User: The target is Cadherin-6.

Target sequence: EFYETFVCEKAKADQLIQTLHAVDKDDPYSGHQFSFSLAPEAASGSNFTIQDNKDNTAGILTRKNGYNRHEMSTYLLPVVISDNDYPVQSSTGTVTVRVCACDHHGNMQSCHAEALIHPLEVLFQ

Starting minibinder sequence: SEEEALKKLAEKIAPLVFKAIEEAGVDPDYVVYDGSEAELVDDIMYQDTPEEFLEYLENIMKGYKEPEKRELFLKKAKKYVKELLQ

The two are predicted to dock like this:
Amino acid sequence: EFYETFVCEKAKADQLIQTLHAVDKDDPYSGHQFSFSLAPEAASGSNFTIQDNKDNTAGILTRKNGYNRHEMSTYLLPVVISDNDYPVQSSTGTVTVRVCACDHHGNMQSCHAEALIHPLEVLFQ
Amino acid sequence: SEEEALKKLAEKIAPLVFKAIEEAGVDPDYVVYDGSEAELVDDIMYQDTPEEFLEYLENIMKGYKEPEKRELFLKKAKKYVKELLQ
Repeated sequence: EFYETFVCEKAKADQLIQTLHAVDKDDPYSGHQFSFSLAPEAASGSNFTIQDNKDNTAGILTRKNGYNRHEMSTYLLPVVISDNDYPVQSSTGTVTVRVCACDHHGNMQSCHAEALIHPLEVLFQ
Repeated sequence: SEEEALKKLAEKIAPLVFKAIEEAGVDPDYVVYDGSEAELVDDIMYQDTPEEFLEYLENIMKGYKEPEKRELFLKKAKKYVKELLQ
């Protein structure tokens, strides 16, 4: 699966850029509660954070004020989704975050602003 | 209006930042989209305060290949903007 979202070069720290929704591919009715985190290799020094909303959604938030596409135009965020069963099962969905030019209202010039209104469905496998 | 006042302030700040770009010898396209002073006005208006704009500059310049030029640019930009504000 390819998960893609966007961040404005002008973004402020702690800004929500995307909402993730965990979807159980095999049992979408189960009512399982999933937790979200970044994979350990990405957690330290990450340019983004994951904020678990505890309702099977999580926010991707910026960690810094300003992103420069000349420095890094694309970030890979390995998001770990874990169930609440014993033994705990987890899966990883990697979200691609692309740095885009934007105007002073935050509207993406080269990116689809509509991607920001809809949760990104990440499969638990 | 508050937006017009912010724009007028941004229009005063942007040329000072470009003066710092020129004096430090940094690539203007690295600092702002298309190396454009008009786009820099947009960058300034996006930030809540001139102080947050200076923090934004510091953050986006962290990866600049020539650290001596980066440091000179940030020093001059901070100086000129702070002098404008008092």

Reply: All structures and effects on binding described here are computed predictions, not laboratory measurements.

User: What happens with Q47F?

Reply: Q47, in a binder loop, hydrogen-bonds to target N65. The mutant comes out about level in the prediction, so the starting sequence remains the working design. F47 rests against target K10 and K12, and binder E52 gains a salt bridge to that K12, but binder D42, Y56 and I60 lose some packing. The gains and losses plausibly cancel.

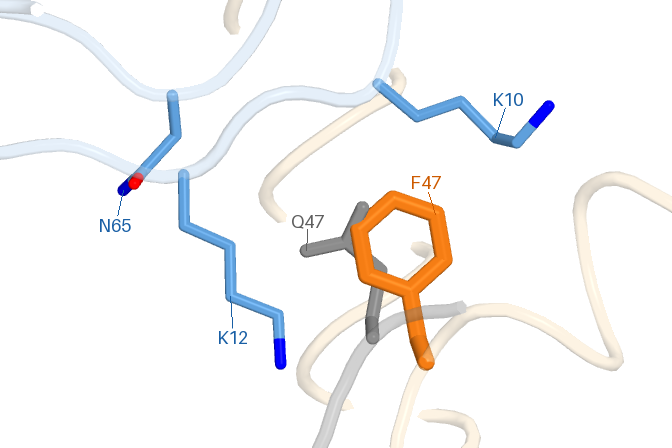
Q47F is shown with the old side chain in gray, the new one in orange, and target K10, K12 and N65 in blue. These views use one predicted model apiece and draw its polar contacts as dashes; some don't hold up in repeat predictions, and the text doesn't count them.

User: What about Y46D?

Reply: Y46, on binder helix 2, lies against target K10, H104 and G106. Aspartate comes out behind in the prediction and is not kept. The binder has no reliable placement on the target, which suggests that a short, charged side chain cannot replace the ring's broad packing surface.

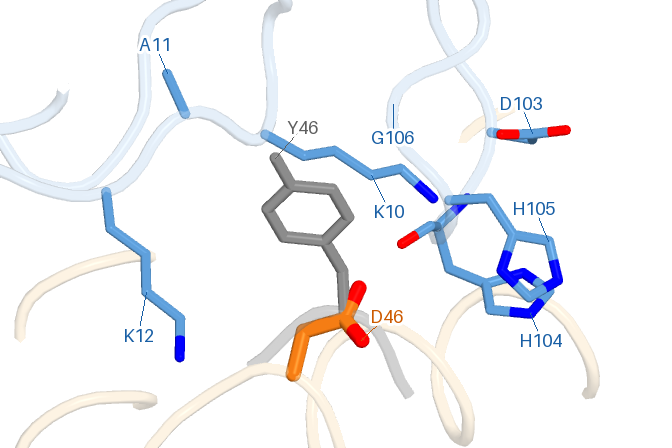
Y46D is shown with target K10, A11, K12, D103, H104, H105 and G106.

User: How does Q47L fare?

Reply: This again removes the glutamine that hydrogen-bonds to target N65. The prediction puts it behind the working design, and Q47 stays. No dependable complex emerges. Since phenylalanine is tolerated here, leucine may give up the hydrogen bond without supplying the flat face that compensates for it.

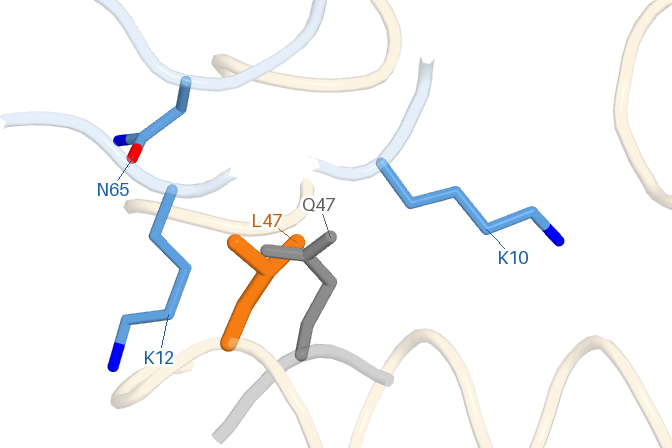
Q47L appears beside target K10, K12 and N65.

User: And the combination Q47L/Y56K/N59I/I60A?

Reply: Binder Q47 and N59 hydrogen-bond to target N65. On helix 3 with N59, Y56 lies against target N65 and G66, while I60 contacts target G66 and N68. The variant comes out behind in the prediction and is dropped. Its docking is uncertain. Removing polar bonds and packing together is a likely cause, though Q47L is already unfavorable alone and the other mutations cannot be judged separately.

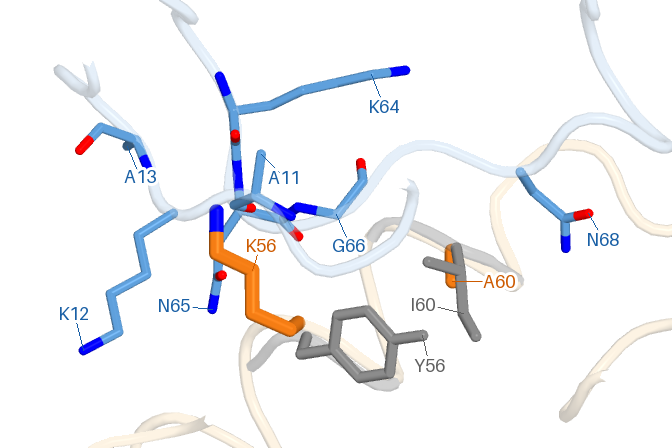
I60A and Y56K, with the variant overlaid on the earlier design's pose, are shown near target residues including K64, N65, G66 and N68.

User: What does D43E/Q47M/E55R/Y56F do?

Reply: D43, on binder helix 2, forms a salt bridge with target K10. Binder Q47 hydrogen-bonds to target N65, which E55 only grazes, and Y56 covers target N65 and G66. This set falls behind in the prediction, leaving the working design unchanged. There is no trustworthy arrangement to inspect. Arginine might be unwelcome near the target's lysines, but this step isolates no single cause.

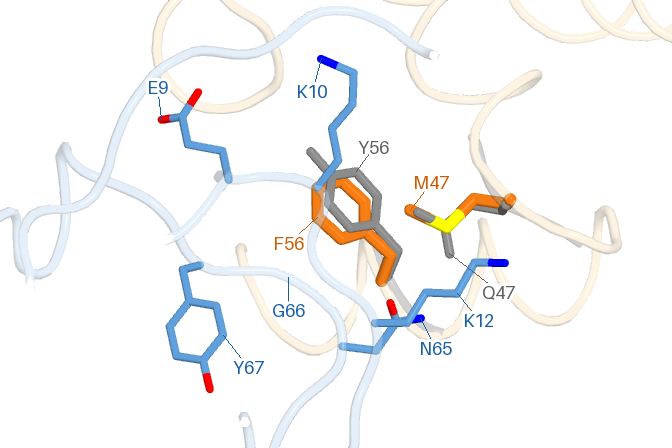
Y56F and Q47M, with the variant superimposed on the earlier design's pose, appear with target E9, K10, K12, N65, G66 and Y67.

User: How about G25D/Q47F/E52D/K62E?

Reply: Binder loop residues G25 and K62 have no consistent target contact. Q47 hydrogen-bonds to target N65, as does the backbone of E52 on helix 3. The combination comes out ahead in the prediction and becomes the working design.

F47 now lies against target K10, K12 and N65, D52 rests on target N65, and E62 forms a salt bridge with target K64. D25 makes no lasting contact. Binder E55 gains hydrogen bonds to target N65, and the Y46 backbone gains one to target K12, while binder D29 and Y30 lose theirs to target H70 and N68, respectively. Turning a positive charge negative beside a target lysine plausibly helps. Q47F alone makes little difference, so the gain appears to need at least one of its companions.

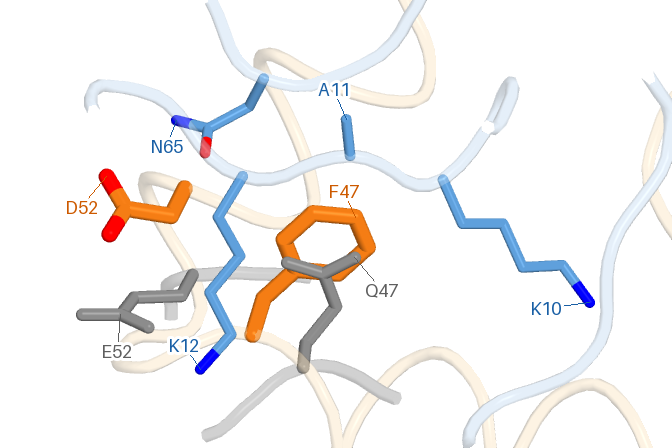
Q47F and E52D are shown with target K10, A11, K12 and N65.

User: What does K75E change?

Reply: K75 is on binder helix 4 and has no regular contact with the target. The prediction is roughly a tie, so lysine stays. E75 finds no partner either, and the charge reversal is probably too remote to matter.

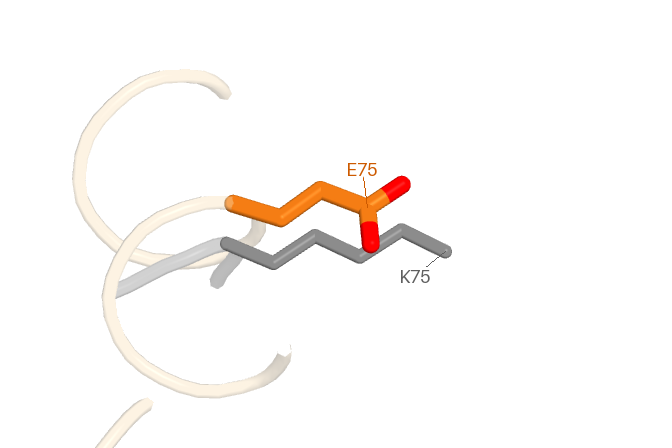
K75E is shown with no target residue near enough to draw.

User: What happens with Y46W?

Reply: In the working design, Y46 lies against target K10, K12 and H104, and its backbone hydrogen-bonds to that K12. Tryptophan comes out ahead in the prediction and is carried forward. W46 keeps the backbone bond and the packing with target K12 and H104, and adds a hydrogen bond to the backbone of target K10. Taken with Y46D, this suggests that the site prefers a large aromatic ring, with the indole NH providing a well-placed donor.

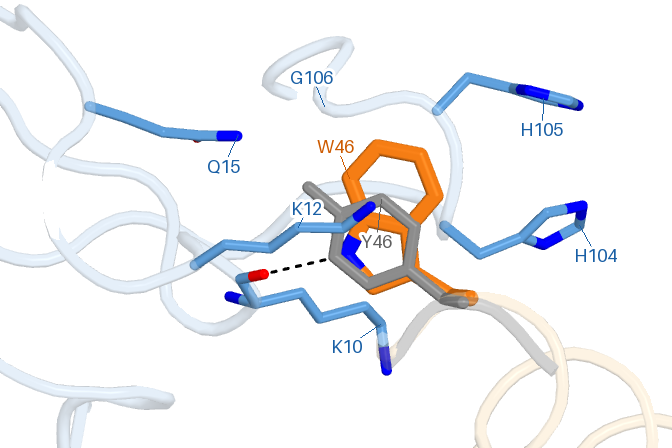
Y46W appears among target K10, K12, Q15, H104, H105 and G106.

User: And K8A?

Reply: K8, on binder helix 1, makes no lasting target contact. The mutant finishes about even in the prediction and is not adopted. Alanine also stays out of the interface, which likely explains the indifference.

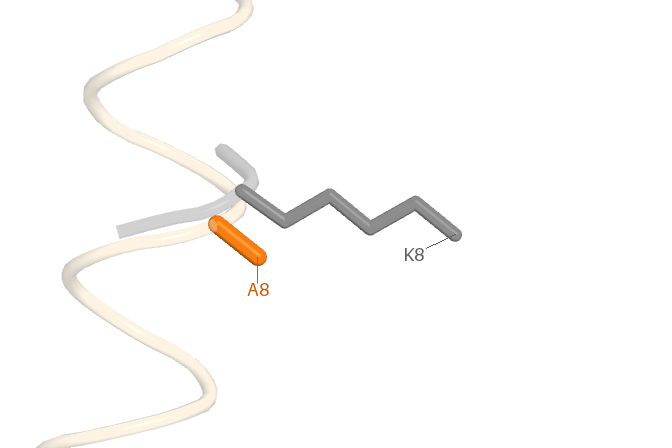
K8A is shown without target residues, as none lies close enough.

User: How does F47P fare?

Reply: The F47 ring rests against target K10, K12 and N65. Proline comes out far behind in the prediction, so F47 is retained. The binder can no longer be placed with confidence. Proline removes the aromatic surface and restricts the backbone, so it may also distort the loop next to binder W46.

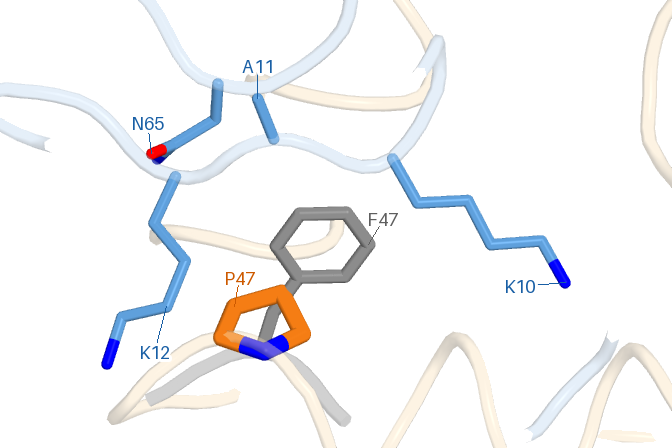
F47P is shown beside target K10, A11, K12 and N65.

User: What about G63R?

Reply: G63 is in a binder loop that just brushes target N68 and E71. The prediction places this mutant far behind, and glycine stays. No convincing complex forms. Arginine may be too bulky here, or the loop may need a backbone shape that glycine adopts most easily.

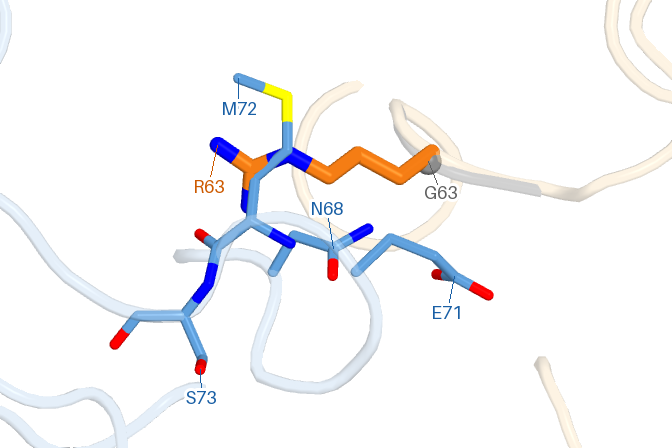
G63R, with the variant overlaid on the earlier design's pose, is shown with target N68, E71, M72 and S73.

User: What comes of D48L/D52L/Y56F/E62D?

Reply: Binder loop residues D48 and E62 form salt bridges with target K12 and K64, respectively. D52 rests on target N65, and Y56 on target K10, N65 and G66. The variant comes out behind in the prediction and is set aside.

Both salt bridges vanish. L48 and L52 only skim their former partners, F56 loses target N65, and binder E55 loses its bond to that residue's backbone. The D62 backbone bonds to target N68, and binder Y30 and I60 gain some packing. The lost charge pairs probably outweigh these additions, though no mutation is tested alone.

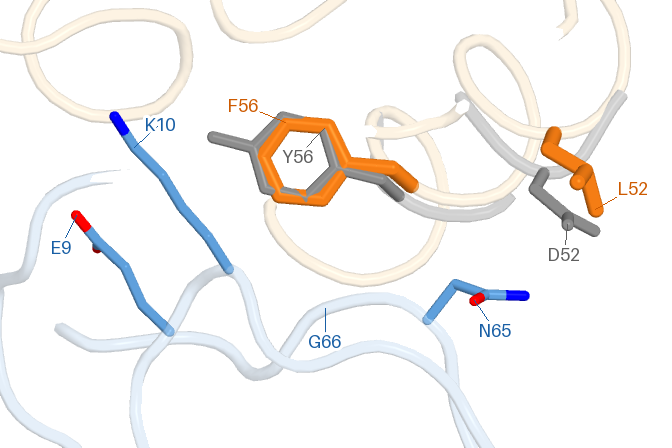
Y56F and D52L appear with target E9, K10, N65 and G66.

User: What does M61N do?

Reply: M61, on binder helix 3, has no consistent contact with the target. Asparagine lands far behind in the prediction and is discarded. The binder's placement becomes unreliable, which target contacts do not explain. Methionine may support the binder's own hydrophobic packing, where a short polar side chain would fit poorly.

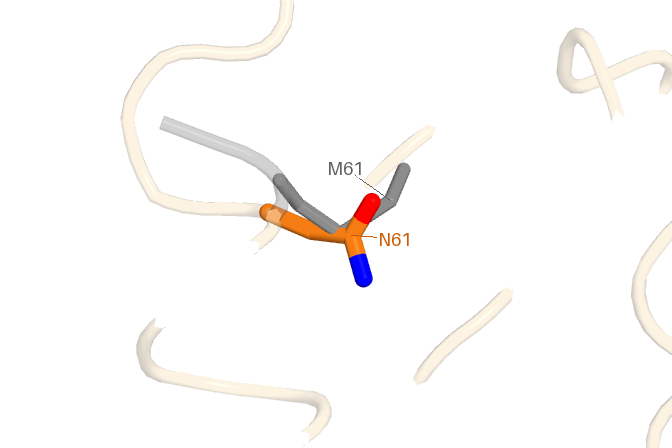
M61N is shown with no target residue within drawing range.

User: How about Y33E?

Reply: Binder loop residue Y33 touches target R69 and A101 in the starting complex, but has no stable contact in the working design. Glutamate comes out ahead in the prediction and is kept. E33 has no stable partner either, so the contacts offer no explanation. An effect on loop shape or overall charge is possible.

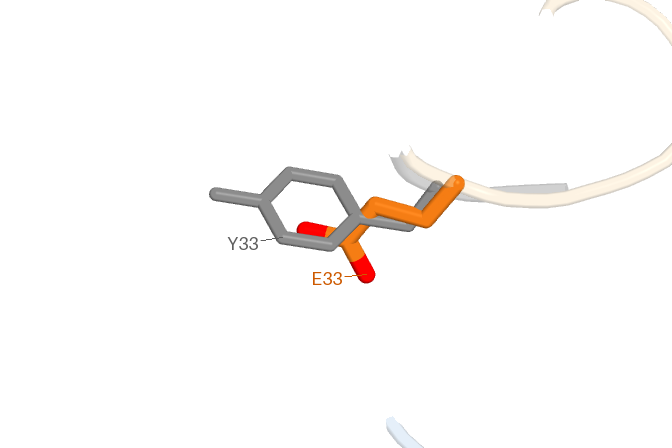
Y33E appears without target residues, none being near enough to draw.

User: And N59D?

Reply: N59, on binder helix 3, lies against target K64 and G66 and hydrogen-bonds to the backbone of target N65. Aspartate comes out far behind in the prediction, so asparagine remains. No reliable docking is found. Although similar in size, aspartate lacks the amide NH2 donor, and it may put a negative charge against a backbone carbonyl.

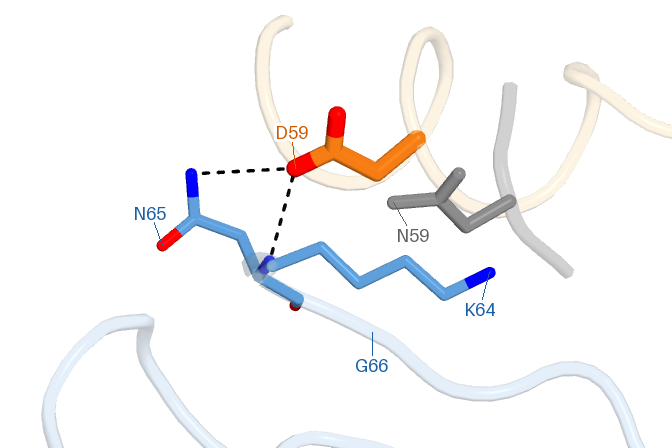
N59D is shown with target K64, N65 and G66.

User: What happens with E37T?

Reply: E37, on binder helix 2, makes no regular target contact. The prediction puts threonine ahead, and it joins the working design. T37 has no regular contact either, but binder I60 gains packing against target G66, and the E62 backbone gains a hydrogen bond to target N68. The benefit seems indirect, perhaps through a small shift in how the binder sits.

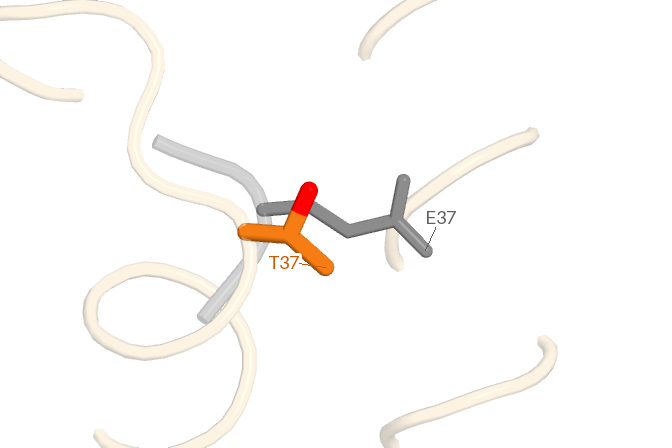
E37T is shown with no target residue close enough to include.

User: Which design is best overall?

Reply: The working design carrying G25D/Y33E/E37T/Y46W/Q47F/E52D/K62E comes out far ahead of the start in the prediction, with a confidently modelled interface.

Its sequence is: SEEEALKKLAEKIAPLVFKAIEEADVDPDYVVEDGSTAELVDDIMWFDTPEDFLEYLENIMEGYKEPEKRELFLKKAKKYVKELLQ

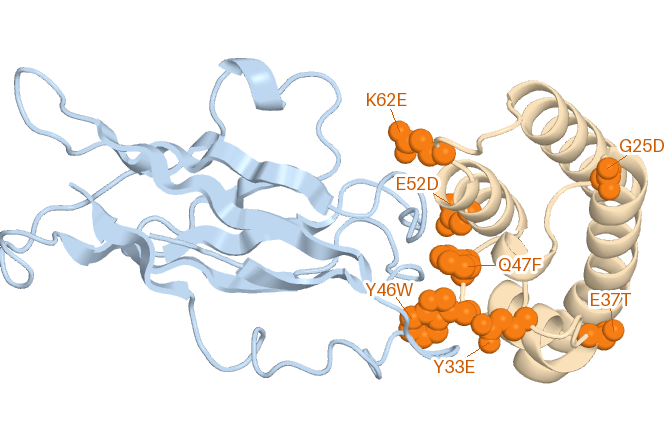
The whole final complex shows the target in pale blue and the binder in pale orange, with side chains that differ from the start as orange spheres.

User: What does this target want from a binder?

Reply: The predictions favor aromatic residues against the target's loops: tryptophan at binder position 46, beside target K12, H104 and H105, and phenylalanine at 47, against target K10, K12 and N65, though F47 comes out ahead only in combination. Around them, acidic binder residues D43, D48 and E62 pair with target K10, K12 and K64, respectively. A lysine thus offers both a hydrocarbon stem for packing and a charged tip for pairing.

Along target N65 to N68, the favored design uses binder D52, Y56 and I60 for packing, and E55 and the neutral amide of N59 for hydrogen bonds. Binder Y30 meets target H70 and E71.

The predictions argue against aspartate at binder positions 46 or 59, leucine or proline at 47, and the combined change that removes the salt bridges at 48 and 62. They also favor keeping binder M61 and G63 and adopting E33 and T37, so positions with little or no target contact deserve attention too.